# Fitting a nanobody to a bacterial DUF7336 domain

A protein surface that mixes strand backbone, nonpolar side chains and charged groups poses a problem of compensation. A binder gains by covering the nonpolar parts, but each polar group it strips of water needs a new partner at the proper distance and angle. Here the surface belongs to a bacterial DUF7336 domain-containing protein, and the binder is a nanobody with three variable loops, CDR1 to CDR3.

Target sequence: MVTVFALHHVHEFDDGTEDVKLIGIYSTLQNAEVARARLALQTGFSSLPEGFSIDTYEVDADQWAEGFVTVG

Starting nanobody: QVQLQESGGGLVQAGGSLRLSCAASGTDFSLYNMGWYRQAPGKEREFVAAIDPLGYPDYADSVKGRFTISRDNAKNTVYLQMNSLKPEDTAVYYCAVGRRYLRRGANADYWGQGTQVTVSS

Computed backbone of the complex, before any changes:
Amino acid sequence: MVTVFALHHVHEFDDGTEDVKLIGIYSTLQNAEVARARLALQTGFSSLPEGFSIDTYEVDADQWAEGFVTVG
Amino acid sequence: QVQLQESGGGLVQAGGSLRLSCAASGTDFSLYNMGWYRQAPGKEREFVAAIDPLGYPDYADSVKGRFTISRDNAKNTVYLQMNSLKPEDTAVYYCAVGRRYLRRGANADYWGQGTQVTVSS
Repeated sequence: MVTVFALHHVHEFDDGTEDVKLIGIYSTLQNAEVARARLALQTGFSSLPEGFSIDTYEVDADQWAEGFVTVG
Repeated sequence: QVQLQESGGGLVQAGGSLRLSCAASGTDFSLYNMGWYRQAPGKEREFVAAIDPLGYPDYADSVKGRFTISRDNAKNTVYLQMNSLKPEDTAVYYCAVGRRYLRRGANADYWGQGTQVTVSS
């Protein structure tokens, strides 16, 4: 099993919509932290440092393993 | 089998403090985001706080400065220290964990059953 870490920067607006930037995908949490720490000093990111987030994914694993039904 | 068990809720006077705990079992959550939502009667469930695998917190504006989230990975547990409580904080508080960030509740993989917090004036 291979785990990877996606670093995003998320800005949620009042209407519930989001501006999401993918910073990068990293093989370790430490590599993601190094990137976060560097970018937190950059223009834009420095004004909203709480927007950084880490998602964890397993490579070659289905994140949606079943079908779906649209309910109207 | 994953289980999330909240504790620490109760009745408290306005201005008081409570500390919520959520003990997780069934798998190691050290790489998960852990957090809290709340739902008051007649209202939609709302995000309260989350903490990522590295310990960086995220708070709803309504609780910033009053609530503190923390985690203890050795105990597979997330905590919410709630200070300066207001009647508006009255709600059922739900523990949530997920591999993705928790501001979006749809990202949560597992939910607890909830613990009641009541703040009297």

Residues are numbered sequentially along each chain, not by an antibody convention. Every structure and binding effect described here is predicted by computation, and none has been measured at the bench. At each step a script applies several swaps to the parent, the best design so far. The first parent is the starting nanobody, which has no reliable placement on the target.

## Step 1: Tyr56Ala, Arg100Tyr and Tyr101Leu

Predicted affinity decreases with Tyr56Ala in CDR2 and Arg100Tyr and Tyr101Leu in CDR3. The swaps remove two aromatic rings and put another in place of a positive charge. Neither parent nor variant docks convincingly, so contacts cannot explain the difference. The starting nanobody remains the parent.

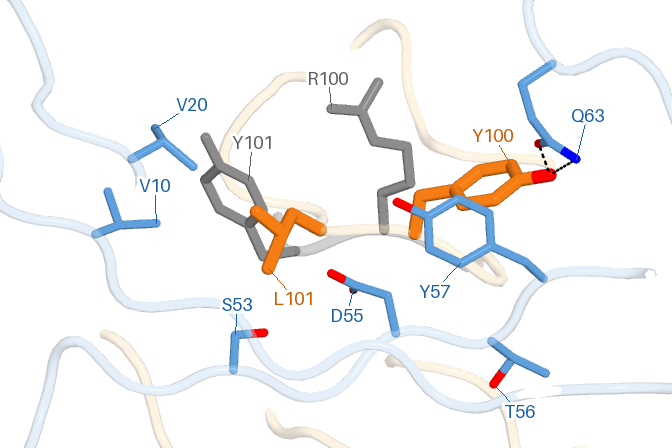
Tyr101Leu and Arg100Tyr are shown with old side chains in gray, new ones in orange, and target residues including Val10, Asp55 and Tyr57 in blue. In every panel, a dashed line is a polar contact in that particular model; only those that persist from model to model count as bonds in the text.

## Step 2: Leu31Tyr, Arg99Leu and Arg100Lys

Leu31Tyr in CDR1, with Arg99Leu and Arg100Lys in CDR3, brings a predicted gain, and all three are carried forward.

A defined complex now emerges. Binder Tyr31 rests against target Thr3, Phe5 and Leu29, a largely nonpolar patch suited to a broad ring, while its backbone hydrogen-bonds to target Thr56. Binder Leu99 lies against that same threonine and pairs with it backbone to backbone. Binder Lys100 runs alongside target Asp55 and Tyr57. Both loops thus engage one target strand, though no swap can be credited alone.

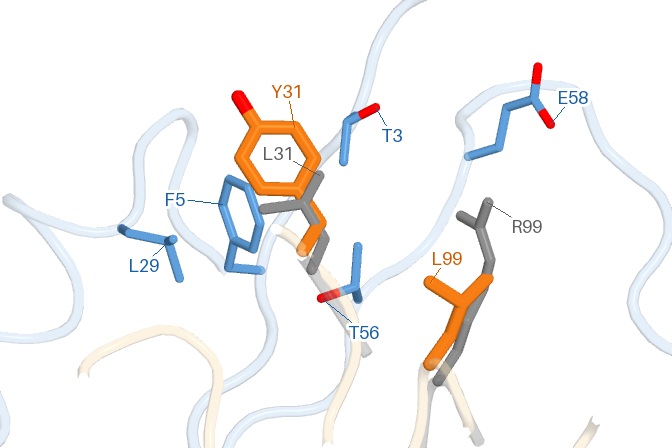
Leu31Tyr and Arg99Leu appear with target Thr3, Phe5, Leu29 and Thr56.

## Step 3: Tyr31His and Tyr56Lys

Tyr31His and Tyr56Lys are expected to hurt badly and are dropped. In the parent, Tyr31 covers the nonpolar patch, while Tyr56 leans on and hydrogen-bonds to Glu33 and Arg36 of a target helix. The variant has no dependable pose. Histidine offers less nonpolar surface, and lysine, although complementary to the glutamate, may be repelled by the arginine.

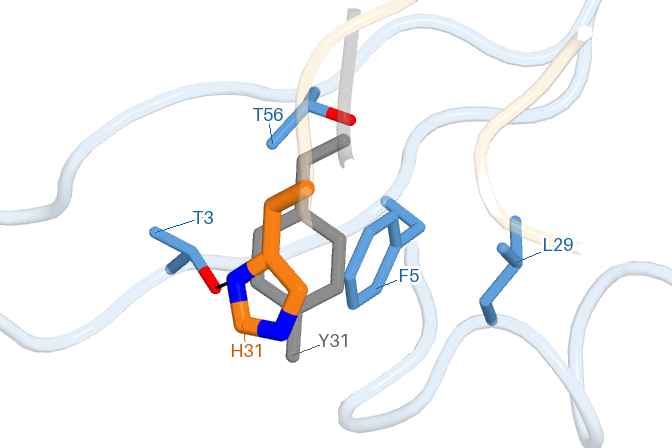
Tyr31His is drawn with target Thr3, Phe5, Leu29 and Thr56.

## Step 4: Asn33Tyr and Lys100Ile

A large predicted loss follows Asn33Tyr and Lys100Ile, so the parent stands. Its Asn33, in CDR1, hydrogen-bonds to the backbone of target Ile54, and its Lys100 flanks target Asp55 and Tyr57. The variant cannot be placed reliably. Tyrosine may be too long to reproduce the amide's bond, and isoleucine would offer the aspartate no polar partner.

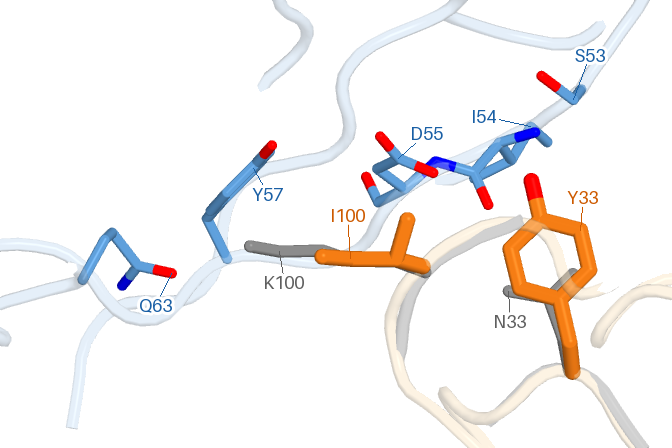
Lys100Ile and Asn33Tyr are laid onto the parent's pose beside target Ile54, Asp55 and Tyr57.

## Step 5: Leu54Val and Tyr56Leu

With Leu54Val and Tyr56Leu in CDR2, predicted affinity decreases sharply, and neither is kept. The parent's Leu54 reaches target Leu29, Glu33 and Ile54, spanning helix and strand. After the swaps the docking is uncertain. Valine may fall short of that span, and a leucine side chain cannot make the hydrogen bonds of binder Tyr56.

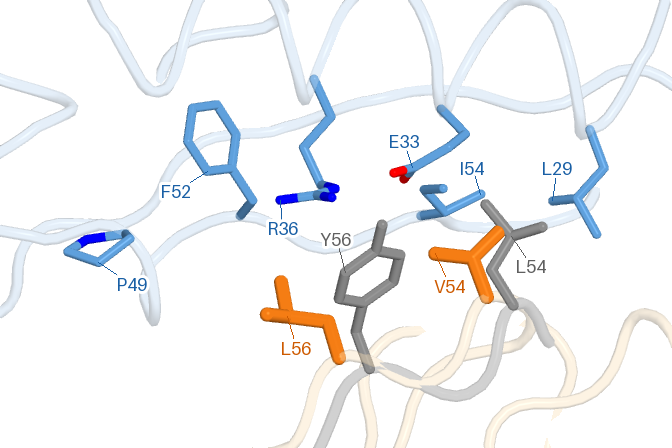
Leu54Val and Tyr56Leu appear with target Leu29, Glu33, Arg36 and Ile54.

## Step 6: Lys100Arg and Tyr101Leu

The CDR3 swaps Lys100Arg and Tyr101Leu give a large predicted loss and are discarded. In the parent, Lys100 lies along the target strand, and Tyr101 touches target Val10 and Ser53 while its backbone bonds to target Asp55. No clear pose survives. Since charge is conserved, side-chain shape or hydrogen-bonding capacity is the likelier cause.

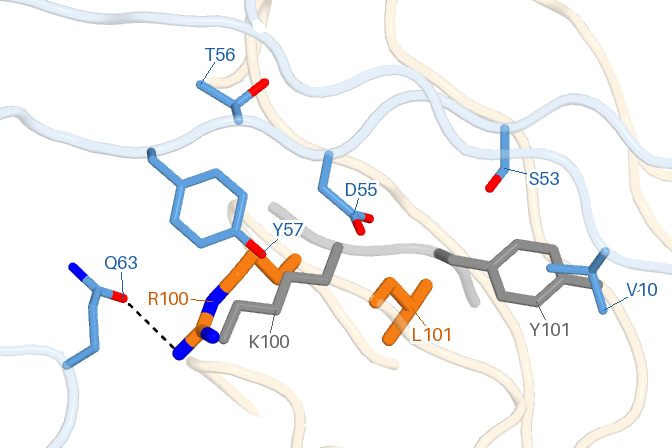
Lys100Arg and Tyr101Leu are shown with target Val10, Ser53, Asp55 and Tyr57.

## Step 7: Tyr31Thr and Pro53Ile

Combining Tyr31Thr with Pro53Ile is expected to hurt severely, which leaves the parent unchanged. Both original binder residues meet target Leu29, whereas the variant finds no settled position. Threonine probably covers too little of the patch, and losing proline may loosen CDR2.

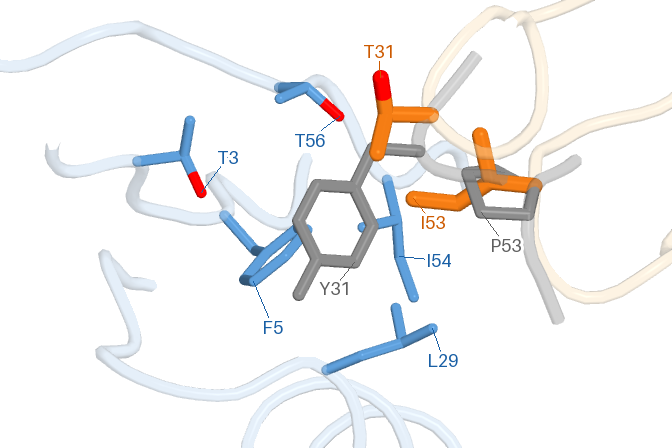
Tyr31Thr and Pro53Ile are drawn with target Phe5, Leu29 and Ile54.

## Step 8: Pro53Ile and Tyr56Glu

Predicted affinity decreases steeply when Pro53Ile accompanies Tyr56Glu, and the pair is rejected. The parent's contacts from Pro53 to target Leu29 and from Tyr56 to target Glu33 and Arg36 give way to an unresolved interface. Glutamate may face the reverse of lysine's difficulty, attracting the arginine but repelling the acid. The proline swap's share is unknown.

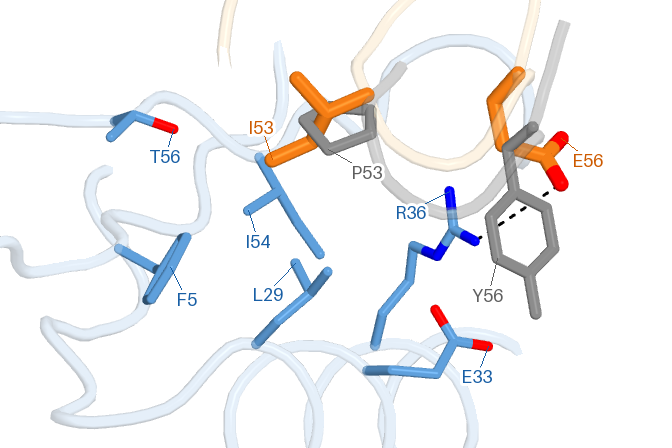
Pro53Ile and Tyr56Glu appear with target Leu29, Glu33 and Arg36.

## Step 9: Tyr31Leu and Tyr101Leu

Tyr31Leu and Tyr101Leu produce a heavy predicted loss and are not retained. The binder gives up one ring near target Phe5 and another near target Val10, and its placement becomes doubtful. Leucine is amply hydrophobic, which suggests that at least one of these positions needs more than nonpolar character.

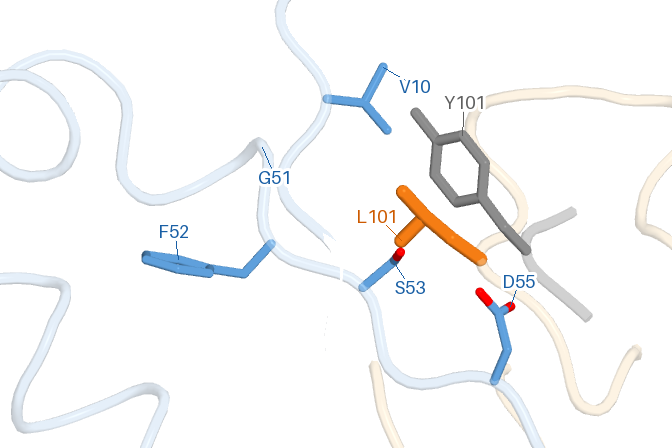
Tyr101Leu is shown with target Val10, Ser53 and Asp55.

## Step 10: Tyr101Arg and Ala106Glu

With Tyr101Arg and Ala106Glu in CDR3, predicted affinity increases sharply, and the variant becomes the parent.

Like the tyrosine before it, binder Arg101 touches target Val10 and bonds through its backbone to target Asp55. It loses the contact with target Ser53 but forms a salt bridge, a close pairing of opposite charges, with target Glu18. Arginine suits such a spot because its hydrocarbon stem can pack while its tip reaches an acid. Binder Glu106 makes no lasting contact, so the bridge is the more plausible explanation, although the swaps are not tested apart.

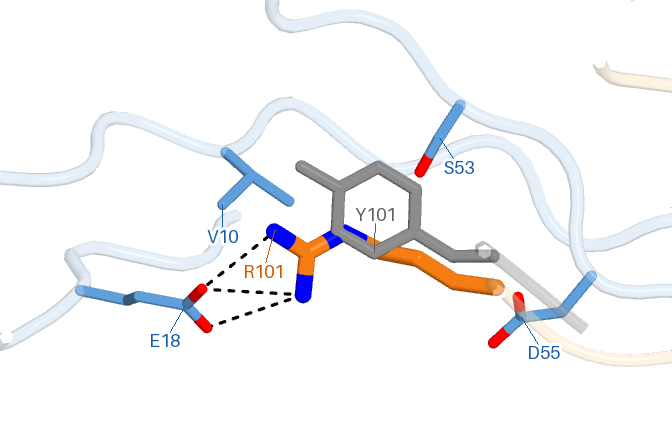
Tyr101Arg is drawn with target Val10, Glu18, Ser53 and Asp55.

## Step 11: Leu54Met and Tyr56Gln

Leu54Met and Tyr56Gln are expected to hurt greatly, and the parent is kept. Its Leu54 sits between helix and strand, while its Tyr56 covers target Glu33 and Arg36 and hydrogen-bonds to the former. The variant lacks a trustworthy pose. Methionine stays nonpolar and glutamine can still hydrogen-bond, but these flexible chains may not reproduce the original shapes.

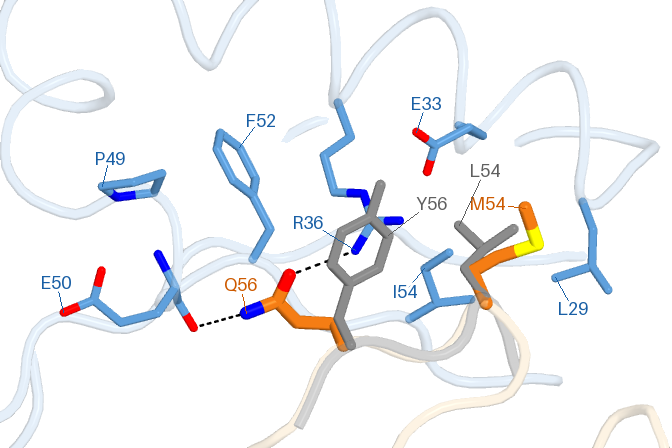
Leu54Met and Tyr56Gln appear with target Leu29, Glu33, Arg36 and Ile54.

## Step 12: Ser30Tyr and Tyr56Ile

The result of Ser30Tyr and Tyr56Ile is a large predicted loss, and both are dropped. Binder Tyr30, in CDR1, settles against target Leu29, which serine only grazed. Binder Ile56 still touches target Arg36 but loses both the packing and the hydrogen bond with target Glu33. The added contact in CDR1 apparently cannot make up for that.

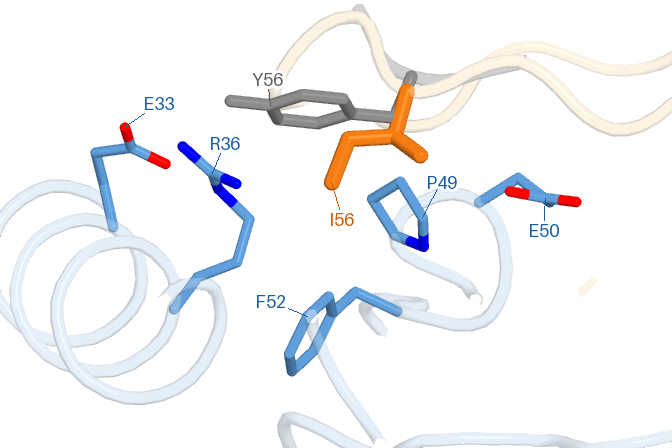
Tyr56Ile is shown with target residues including Glu33 and Arg36.

## Step 13: Tyr31Thr and Asp52Ser

Predicted affinity decreases greatly with Tyr31Thr and Asp52Ser, so neither carries forward. The parent's Asp52, in CDR2, forms a salt bridge with target Arg36 and touches target Ile54. Serine lacks that charge, and threonine lacks the ring that covered target Phe5. Either change could explain why the variant has no well-defined placement.

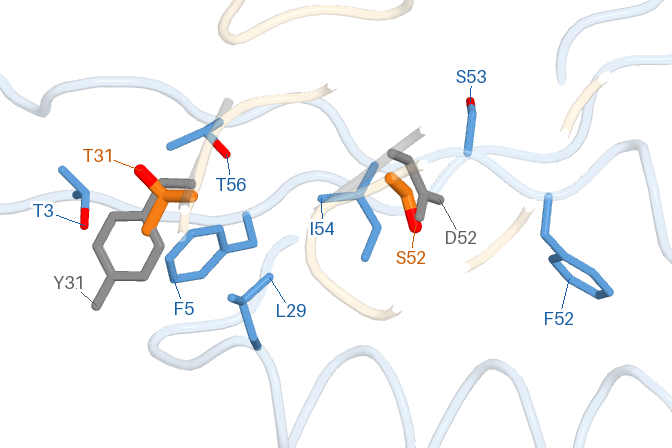
Tyr31Thr and Asp52Ser are drawn with target Phe5, Leu29 and Ile54.

## Step 14: Leu99Ile and Arg101Gly

Leu99Ile with Arg101Gly brings a steep predicted loss, and the parent stays. Glycine removes the side chain that reached target Val10 and Glu18 and makes the loop more flexible. Isoleucine branches close to the main chain and might disturb the backbone pairing with target Thr56. With no reliable model of the new complex, both explanations are tentative.

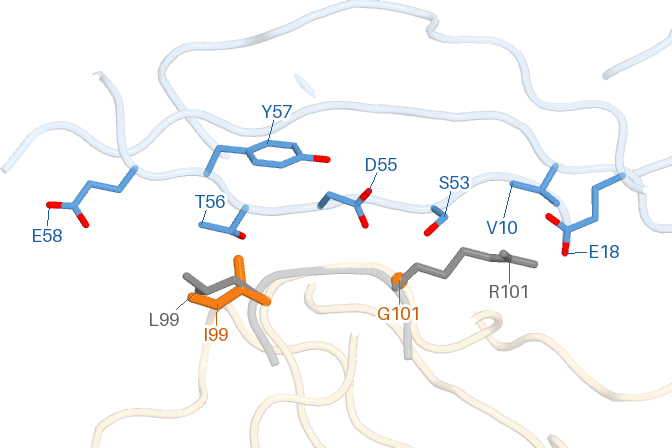
Leu99Ile and Arg101Gly appear with target Val10, Glu18 and Thr56.

## Step 15: Leu99Lys and Arg104Phe

Leu99Lys and Arg104Phe are expected to hurt and are set aside. Binder Lys99 keeps leucine's packing and backbone bond with target Thr56 and even adds a salt bridge to target Glu58. Binder position 104, also in CDR3, only brushes target Glu18 before and after. The contacts do not explain the loss, but they show that an extra salt bridge need not mean a better design.

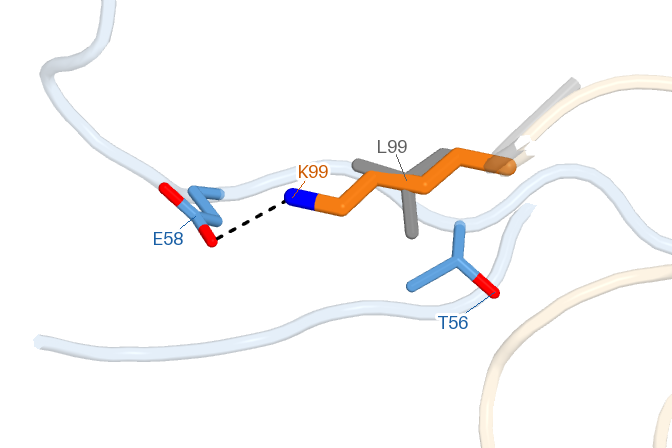
Leu99Lys is shown with target Thr56 and Glu58.

## Step 16: Ser30Ile, Tyr56Phe and Lys100Asp

A large predicted loss accompanies Ser30Ile, Tyr56Phe and Lys100Asp, and none is kept. The parent's Ser30 skims target Leu29, its Tyr56 hydrogen-bonds to target Glu33, and its Lys100 lies by target Asp55 while bonding to target Gln63. The variant's position is uncertain. Phenylalanine lacks tyrosine's hydroxyl, and aspartate would set one acid beside another, so either could be costly.

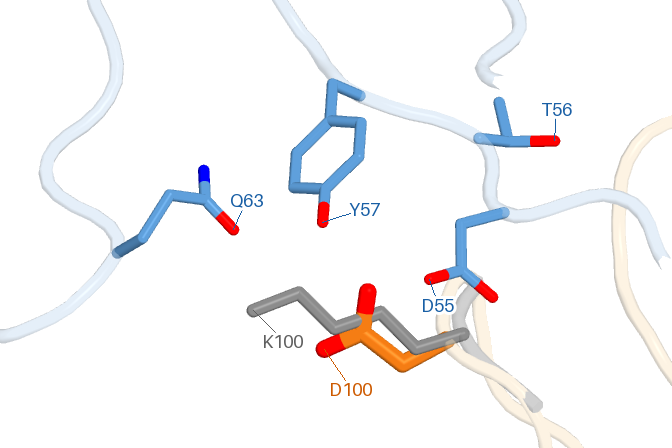
Lys100Asp is laid onto the parent's pose beside target Asp55, Tyr57 and Gln63.

## Step 17: Arg101Phe and Arg103Ile

After Arg101Phe and Arg103Ile, predicted affinity decreases drastically, and the variant is discarded. In the parent's CDR3, Arg101 pairs with target Glu18 and Arg103 with target Glu12. Nonpolar replacements can form neither salt bridge, which probably contributes to the disappearance of a clear pose.

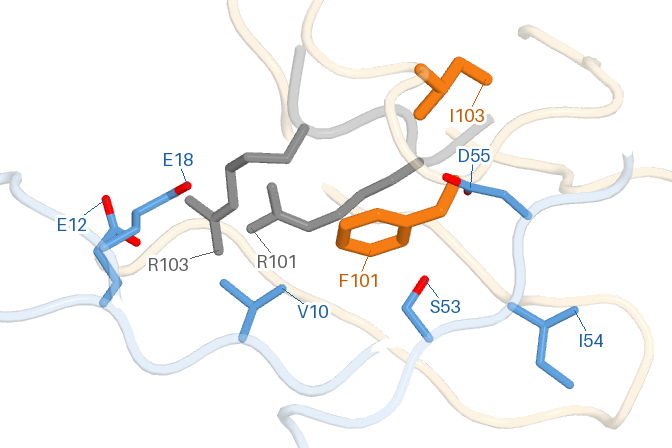
Arg101Phe and Arg103Ile are drawn with target Val10, Glu12 and Glu18.

## Step 18: Asp28Ser and Asp58Ser

Asp28Ser in CDR1 and Asp58Ser in CDR2 are expected to help, and both enter the parent. Neither position holds a persistent target contact before or after. Elsewhere, binder Arg101 gains contact with target Ser53, and binder Arg104 gains a hydrogen bond to the backbone of target Gly16. The effect appears indirect: shedding two negative charges may ease the approach to an acidic surface, or the loops may settle differently.

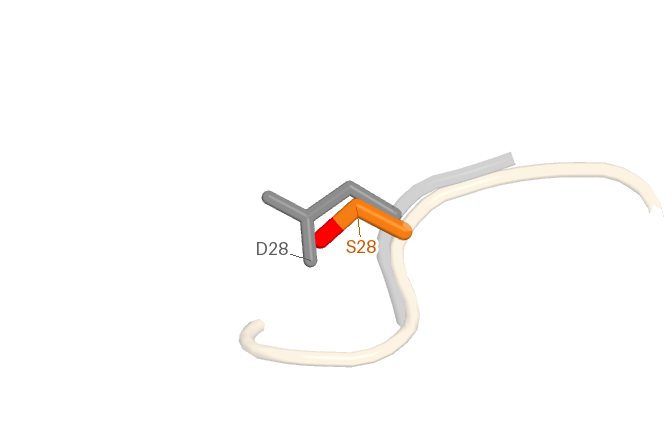
Asp28Ser is shown with no target residue near enough to draw.

## Step 19: Tyr31Met and Leu99Ile

Tyr31Met and Leu99Ile cause a large predicted loss, leaving the parent in place. Its Tyr31 covers target Thr3, Phe5 and Leu29, and its Leu99 pairs with target Thr56, but the variant has no convincing pose. Both replacements are nonpolar, so a missing ring or altered branching may be responsible.

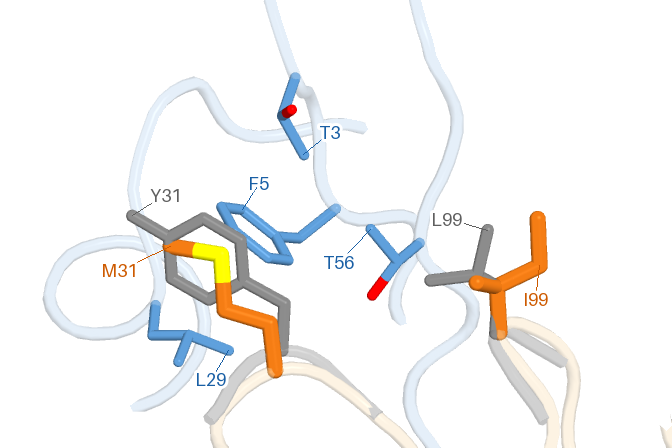
Tyr31Met and Leu99Ile appear with target Thr3, Phe5, Leu29 and Thr56.

## The resulting design

The best design overall comes from step 18 and represents a large predicted gain over the start. It carries Asp28Ser, Leu31Tyr, Asp58Ser, Arg99Leu, Arg100Lys, Tyr101Arg and Ala106Glu, and its interface is modelled with moderate confidence.

Final nanobody: QVQLQESGGGLVQAGGSLRLSCAASGTSFSYYNMGWYRQAPGKEREFVAAIDPLGYPSYADSVKGRFTISRDNAKNTVYLQMNSLKPEDTAVYYCAVGLKRLRRGENADYWGQGTQVTVSS

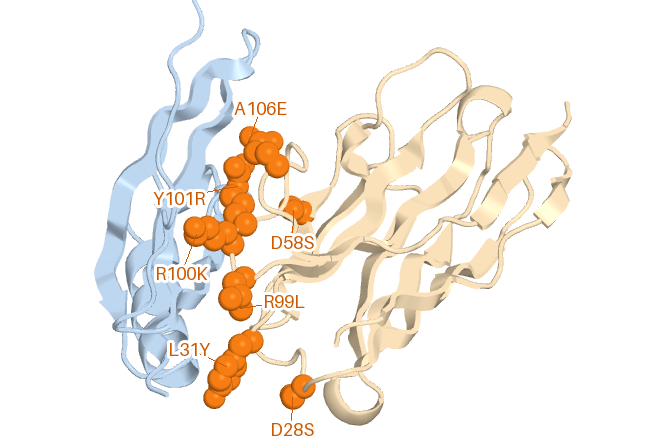
The whole complex shows the target in pale blue, the binder in pale orange, and side chains that differ from the start as orange spheres.

## What this target wants from a binder

Along the target strand from Ser53 to Tyr57, the predictions favor hydrogen bonds involving backbone, made by binder Tyr31, Asn33, Leu99 and Arg101, with Lys100 lying alongside. Around target Phe5, Leu29 and Ile54, they favor closely fitted nonpolar surfaces: a ring at binder position 31, proline at 53 and leucine at 54. Facing target Glu33 and Arg36, they favor tyrosine at binder position 56, which can both pack and hydrogen-bond without carrying a charge.

Near target Glu12 and Glu18, long positive side chains are preferred, and binder Arg101, Arg103 and Arg104 all form salt bridges there in the final model. Removing outlying acids at binder positions 28 and 58 is also favored, though the retained Glu106 cautions against a simple rule of net charge.

The predictions disfavor replacing binder Tyr31 or Tyr56, stripping the arginines that face the glutamates, or putting an acid at binder position 100. Even variants with conservative swaps at binder positions 54, 99 and 100 fare poorly. Because every swap is made in company with others, these preferences are firmest where they recur, as they do for the two tyrosines.